The target was the GLD domain of Arf-GAP with GTPase, ANK repeat and PH domain-containing protein 1 from Xenopus laevis.

Target sequence: RSVPELKVGIVGNLASGKSALVHRYLTGTYVQEESPEGGRFKKEIVVDGQSYLLLIRDEGGPPEAQFAMWVDAVIFVFSLEDEISFQTVYHYYSRLANYRNTSEIPMVLVGTQDAISGSNPRVIDDSRARKLSNDLKRCTYYETCATYGLNVERVFQDVAQKIVATRKKQQLSIG

Starting minibinder sequence: MSERDRQLLAYFLEVYRYYAEQLRAGGDAAEIRENQRGLLRTLRRRSREAYREARRRLREEAAQ

A model of the two together, with the target as the first chain:
């Protein structure tokens, strides 16, 4: 018996920490790995007492037409110590907006803490992250740490909930 | 340049050129140029070799 599918795209550059975020969610462990090609993954998730199959597509570059039309929701990822990864979110959002009306797509923004160290300090403060969240249609913002699991499950649960809520709203409008 | 430096340079150029397009499209020049300066500072801090190569390529593009 098939379960309903929720399609989530993970968008960010290789320095964003997105591969570690996805790996931690899937396995409950941390590895410091980069996935230049990205990947496609699945995990069962429960939303409002109902089971879904969460399909996760870790995109290796800027959103293209096929990816943009495939997703139900997008998680944008940047690293709190990496200005280039942060500014890449603006660029990749613009690319997604070329293909989809982004007011119709649930979005979540993630700032990763994994790469912060004494020699590599945080450079994206809260006000800059909040501004990016506001510029991305006031999407929900989380800071995560794949090493300790901080907020990792919350991010995926929240985006799944947003997809389900969107589907319910659409059903009520029709019916 | 190491493979890591080449990757860093590619991501830098991708975003820097995105901002160049926004300038031509009439975006907020002060904000965009501040973001571009931040990208340059970050690249220099992370890899001086990648930074010098980026400056060389951008200078050549401006000359055309």

All structures and binding outcomes described here were predicted by computation, and none was measured in an assay.

The first mutant changed binder Gly38 to His in helix 2, where the glycine had only grazed target Glu83. With this change, the predicted association with the target seemed to deteriorate, and the starting design remained the running best. The histidine lay against target Glu83 and Arg128, but among other shifts, binder Thr42 lost target Ile84 and binder Glu31 approached the like-charged target Asp135. The added bulk may have disturbed the seating of the helix.

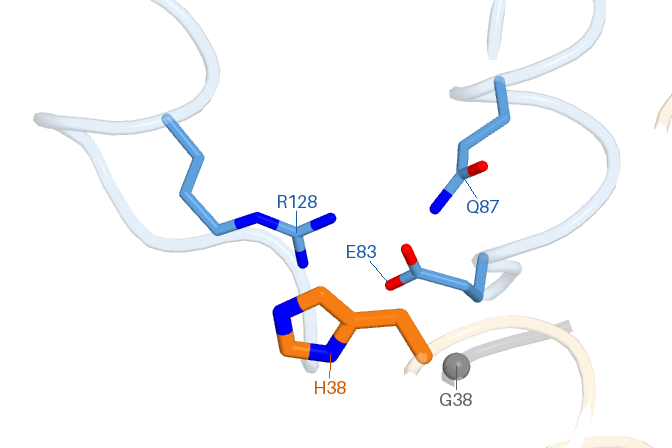
Binder Gly38 to His, with the old residue in gray, the new one in orange, and target Glu83, Gln87 and Arg128 in blue. These views use one predicted model apiece and draw its polar contacts as dashes; a bond that most other predictions lack is treated as absent in the text.

The second mutant combined Asn35 to His with Arg46 to Pro in helix 2. Binder Asn35 had rested on target Gln87, and Arg46 had brushed target Glu81 and Asp82. Our model suggested that the pair greatly hindered recognition of the target. No reliable bound arrangement emerged. Proline tends to break helices, making it a plausible cause, although neither change was tested alone.

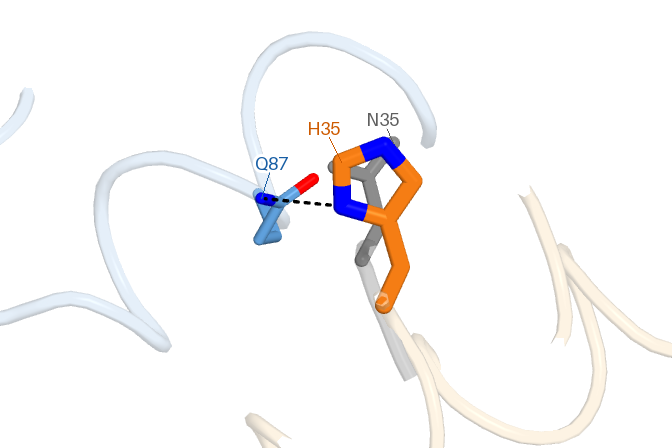
Binder Asn35 to His, shown with target Gln87.

The third mutant changed Ala30 to Glu, at a helix 2 position with no persistent target contact. This change was predicted to disfavor binding. The glutamate also stayed clear of the target, while contacts appeared elsewhere, including binder Glu14 against target Pro62. The contacts did not explain the decline.

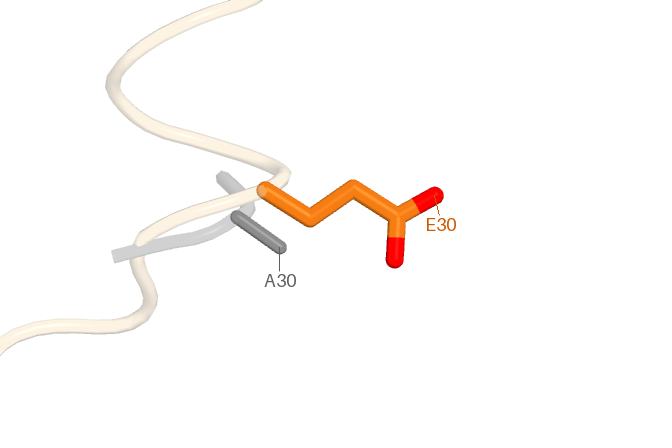
Binder Ala30 to Glu, with no target residue near enough to be drawn.

The fourth mutant carried Val15 to Ile and Tyr18 to Phe in helix 1. The valine had sat against target Gln87 and Thr88, and the tyrosine against target Tyr90, His91 and Ser94. With both changes, the modelled association seemed to deteriorate sharply. The binder could not be placed with confidence, and this mutant alone could not distinguish the effect of the larger aliphatic side chain from that of the missing hydroxyl.

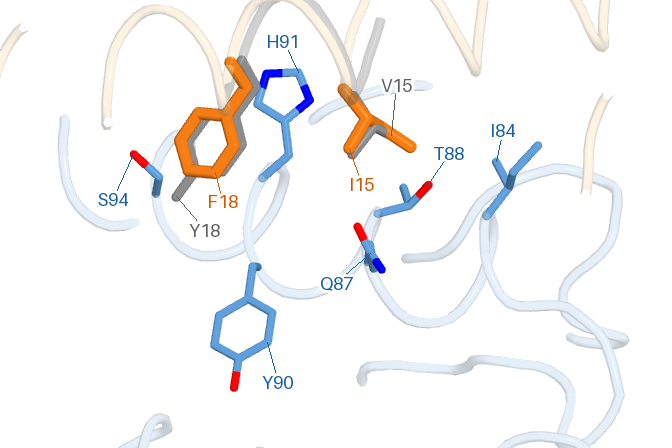
Binder Val15 to Ile and Tyr18 to Phe, shown with target Ile84, Gln87, Thr88, Tyr90, His91 and Ser94.

The fifth mutant paired Gly38 to His with Leu39 to Asn. The glycine had lain just within reach of target Glu83, and the leucine had packed against target Glu83, Ile84 and Gln87. Our model suggested that these changes severely hindered recognition. The bound position became uncertain. Because His38 alone had been less damaging, replacing the hydrophobic leucine with a short, polar side chain probably accounted for the further loss.

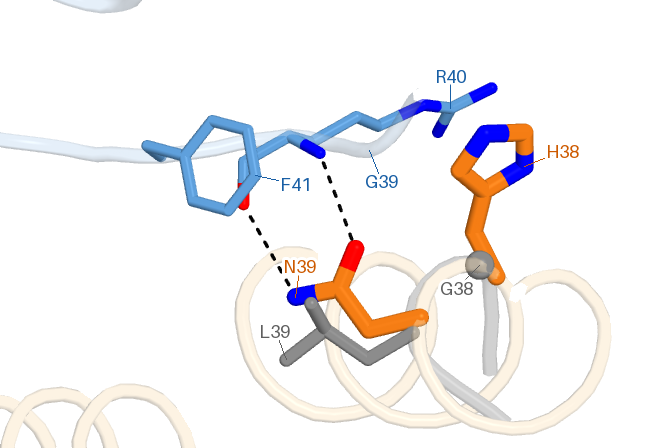
Binder Leu39 to Asn and Gly38 to His, with the old binder superimposed on the new pose and target Gly39, Arg40 and Phe41 drawn.

The sixth mutant changed only Tyr18 to Phe, at the position facing target Tyr90, His91 and Ser94. This change within the binding region favored predicted binding, and the mutant became the running best. Phenylalanine kept the same partners, suggesting that the ring supplied the packing and that the hydroxyl may have been costly to shield from water. The result also implicated Val15 to Ile in the fourth mutant, which differed from this one only there.

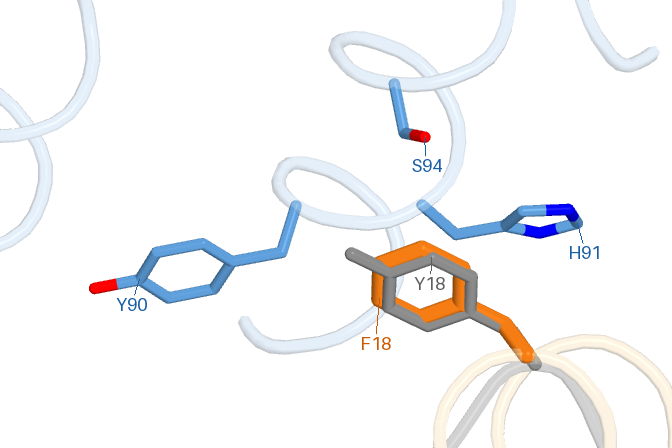
Binder Tyr18 to Phe, shown with target Tyr90, His91 and Ser94.

The seventh mutant added Val15 to Ile and Asn35 to Arg to the Phe18 design. Both original residues had touched target Gln87, and the valine also target Thr88. With these changes, the computed association seemed to deteriorate, and neither was kept. Ile15 additionally reached target Ile84. Arg35 lay on target Gln87 and Tyr90 and formed a salt bridge with target Asp135, but came close to the positive target Lys131. Binder Glu14 lost its hydrogen bond to target Tyr92. Crowding at position 15 or charge repulsion may have outweighed the added contacts.

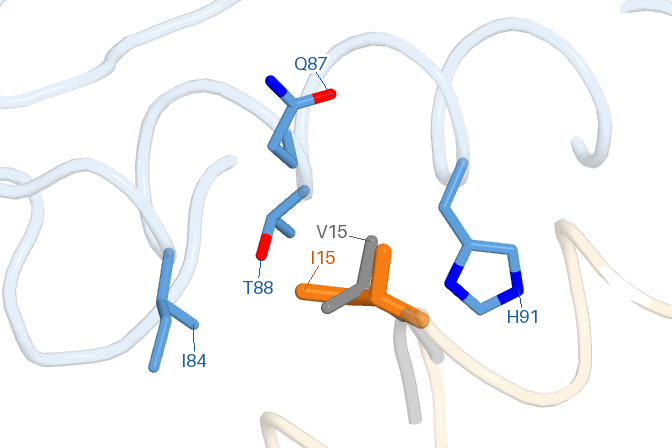
Binder Val15 to Ile, shown with target Ile84, Gln87, Thr88 and His91.

The eighth mutant changed Glu14 to Asn in helix 1. The glutamate had leaned on target His91 and Tyr92 and hydrogen-bonded to the latter. Our model suggested that the change strongly hindered recognition. No dependable complex was obtained. Asparagine is shorter, uncharged and less suited to helices, so reach, charge or helix stability could each have mattered.

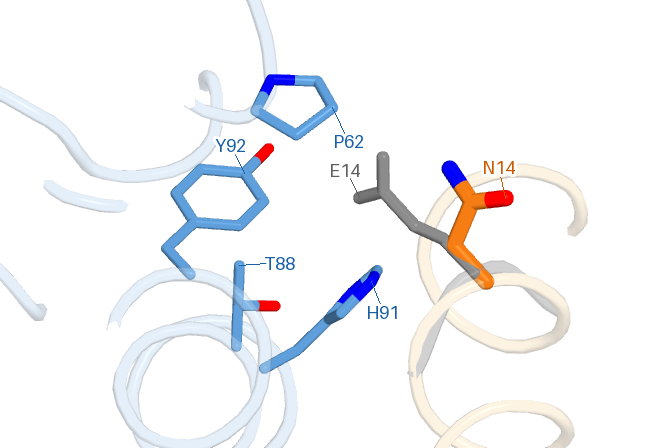
Binder Glu14 to Asn, shown with target Pro62, Thr88, His91 and Tyr92.

The ninth mutant combined Tyr11 to Glu in helix 1 with Leu43 to Ile in helix 2. The tyrosine had covered target loop residues Asn13 and Leu14 and hydrogen-bonded to the Leu14 backbone, whereas the leucine had no lasting target contact. Together the changes were predicted to favor binding, and both entered the running best. Glu11 kept the backbone bond and the Asn13 contact, and binder Gln7 now met target Leu14, although the bond from binder Glu14 to target Tyr92 was lost. The loop apparently did not need an aromatic partner, but the gain could not be assigned to either change.

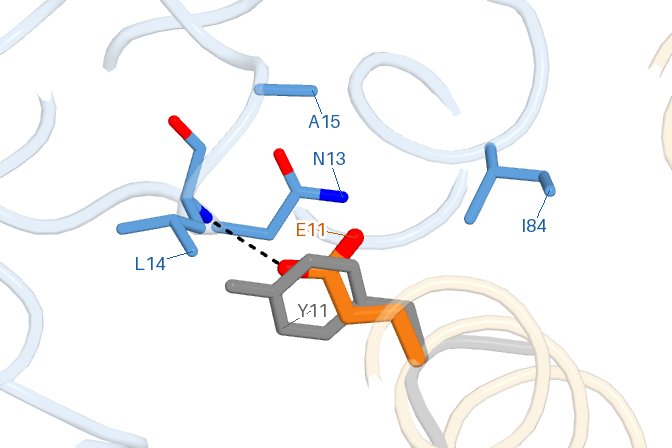
Binder Tyr11 to Glu, shown with target Asn13, Leu14, Ala15 and Ile84.

The tenth mutant carried Glu11 to Ile and Arg46 to Asp. In the running best, Glu11 engaged target Asn13 and Leu14, while Arg46 hydrogen-bonded to the backbone of target Glu81 and formed a salt bridge with target Asp82. With this pair, the predicted association seemed to deteriorate severely. No trustworthy placement remained from which to read contacts. An aspartate facing these acidic residues would probably be repelled, though Ile11 may also have contributed.

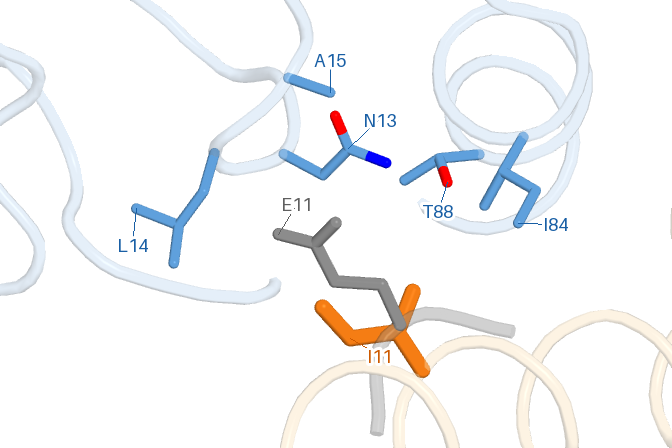
Binder Glu11 to Ile, shown with target Asn13, Leu14, Ala15, Ile84 and Thr88.

The eleventh mutant changed Arg46 to Lys, replacing the partner of target Glu81 and Asp82. Our model suggested that this did not appreciably affect recognition, and the running best kept its arginine. Lysine formed salt bridges with both acidic residues and rested against Asp82. Preserving a long, positively charged side chain appeared sufficient in this background.

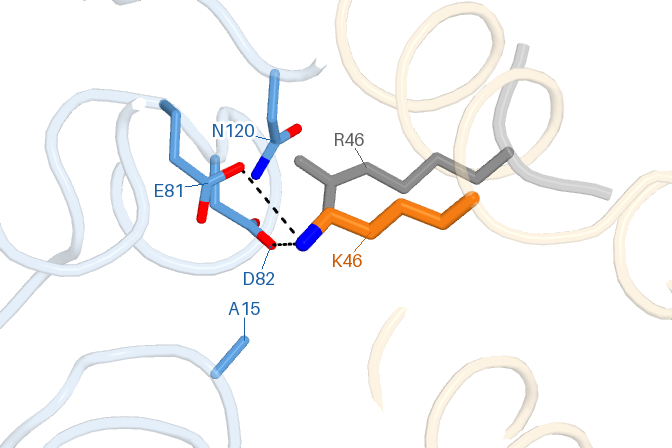
Binder Arg46 to Lys, shown with target Ala15, Glu81, Asp82 and Asn120.

The twelfth mutant changed Glu11 to Ala, at the position that had touched target Asn13 and bonded to the backbone of target Leu14. This change slightly favored predicted binding and was carried into the running best. Alanine made only glancing contact with target Asn13 and Ile84, while binder Glu14 regained its hydrogen bond and packing with target Tyr92. The bond to the loop thus seemed dispensable, and a small, helix-favoring residue may have let helix 1 settle better.

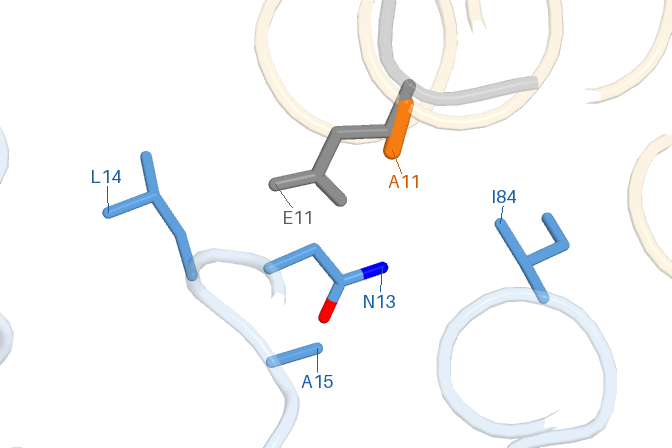
Binder Glu11 to Ala, shown with target Asn13, Leu14, Ala15 and Ile84.

The thirteenth mutant made the change Arg46 to Lys in the Ala11 design, where the arginine had a salt bridge with target Asp82. With lysine, the modelled association seemed to deteriorate slightly, so arginine stayed. Lysine again paired with target Glu81 and Asp82, and some contacts were added elsewhere, but binder Glu14 lost its hold on target Tyr92. That loss may have tipped a close balance.

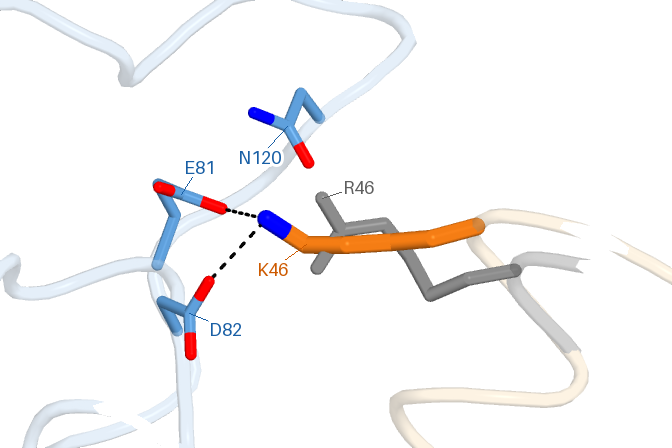
Binder Arg46 to Lys, shown with target Glu81, Asp82 and Asn120.

The fourteenth mutant changed Arg46 to His, again at the partner of target Asp82. Our model suggested that this greatly hindered recognition. Histidine only skimmed target Asp82 and Asn120, and the salt bridge disappeared. Being shorter and mostly neutral, it probably lacked both the reach and the charge of arginine or lysine, and contacts gained elsewhere did not compensate.

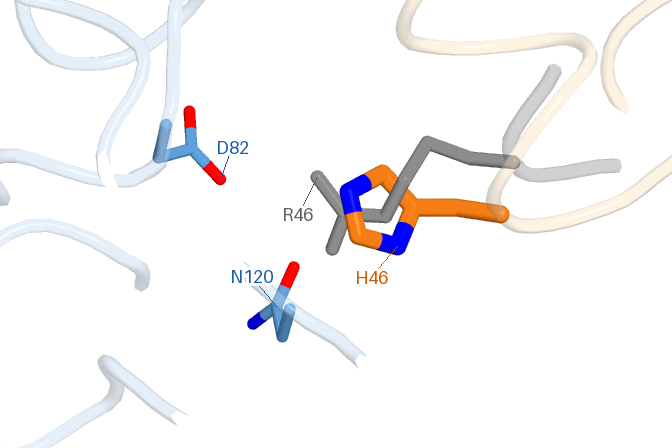
Binder Arg46 to His, shown with target Asp82 and Asn120.

The best design overall was the twelfth mutant, which differed from the start by Tyr11 to Ala, Tyr18 to Phe and Leu43 to Ile. It ranked far above the start in predicted binding, and its interface was modelled with confidence.

Final sequence: MSERDRQLLAAFLEVYRFYAEQLRAGGDAAEIRENQRGLLRTIRRRSREAYREARRRLREEAAQ

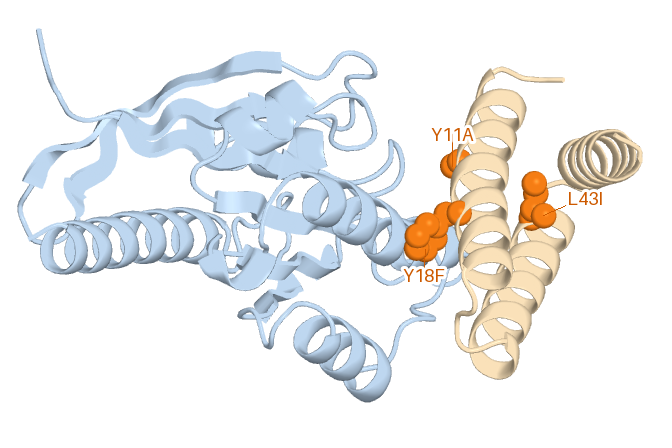
The whole final complex, with the target in pale blue, the binder in pale orange and the side chains that differ from the start as orange spheres.

Taken together, the predictions favored two binder helices lying against the target's helical surface from Glu83 to Ser94. On binder helix 1, they preferred glutamate at position 14 against target His91 and Tyr92, a compact valine at 15 against target Gln87, and phenylalanine at 18 against target Tyr90, His91 and Ser94. Alanine sufficed at 11. On helix 2, they favored a hydrophobic leucine at 39 over target Ile84 and Gln87, and a long, positive side chain at 46 beside target Asp82, with arginine equal to or slightly ahead of lysine. Binder Tyr19 and Asn35 also met target Gln87, binder Glu31 paired with target Lys131, and binder Thr42 touched target Glu83 and Ile84, although none of these was varied alone.

The predictions disfavored asparagine at binder positions 14 or 39, isoleucine at 15, glutamate at 30, and histidine at 38 or 46. Proline and aspartate at 46 also appeared best avoided, though each was seen only alongside another change.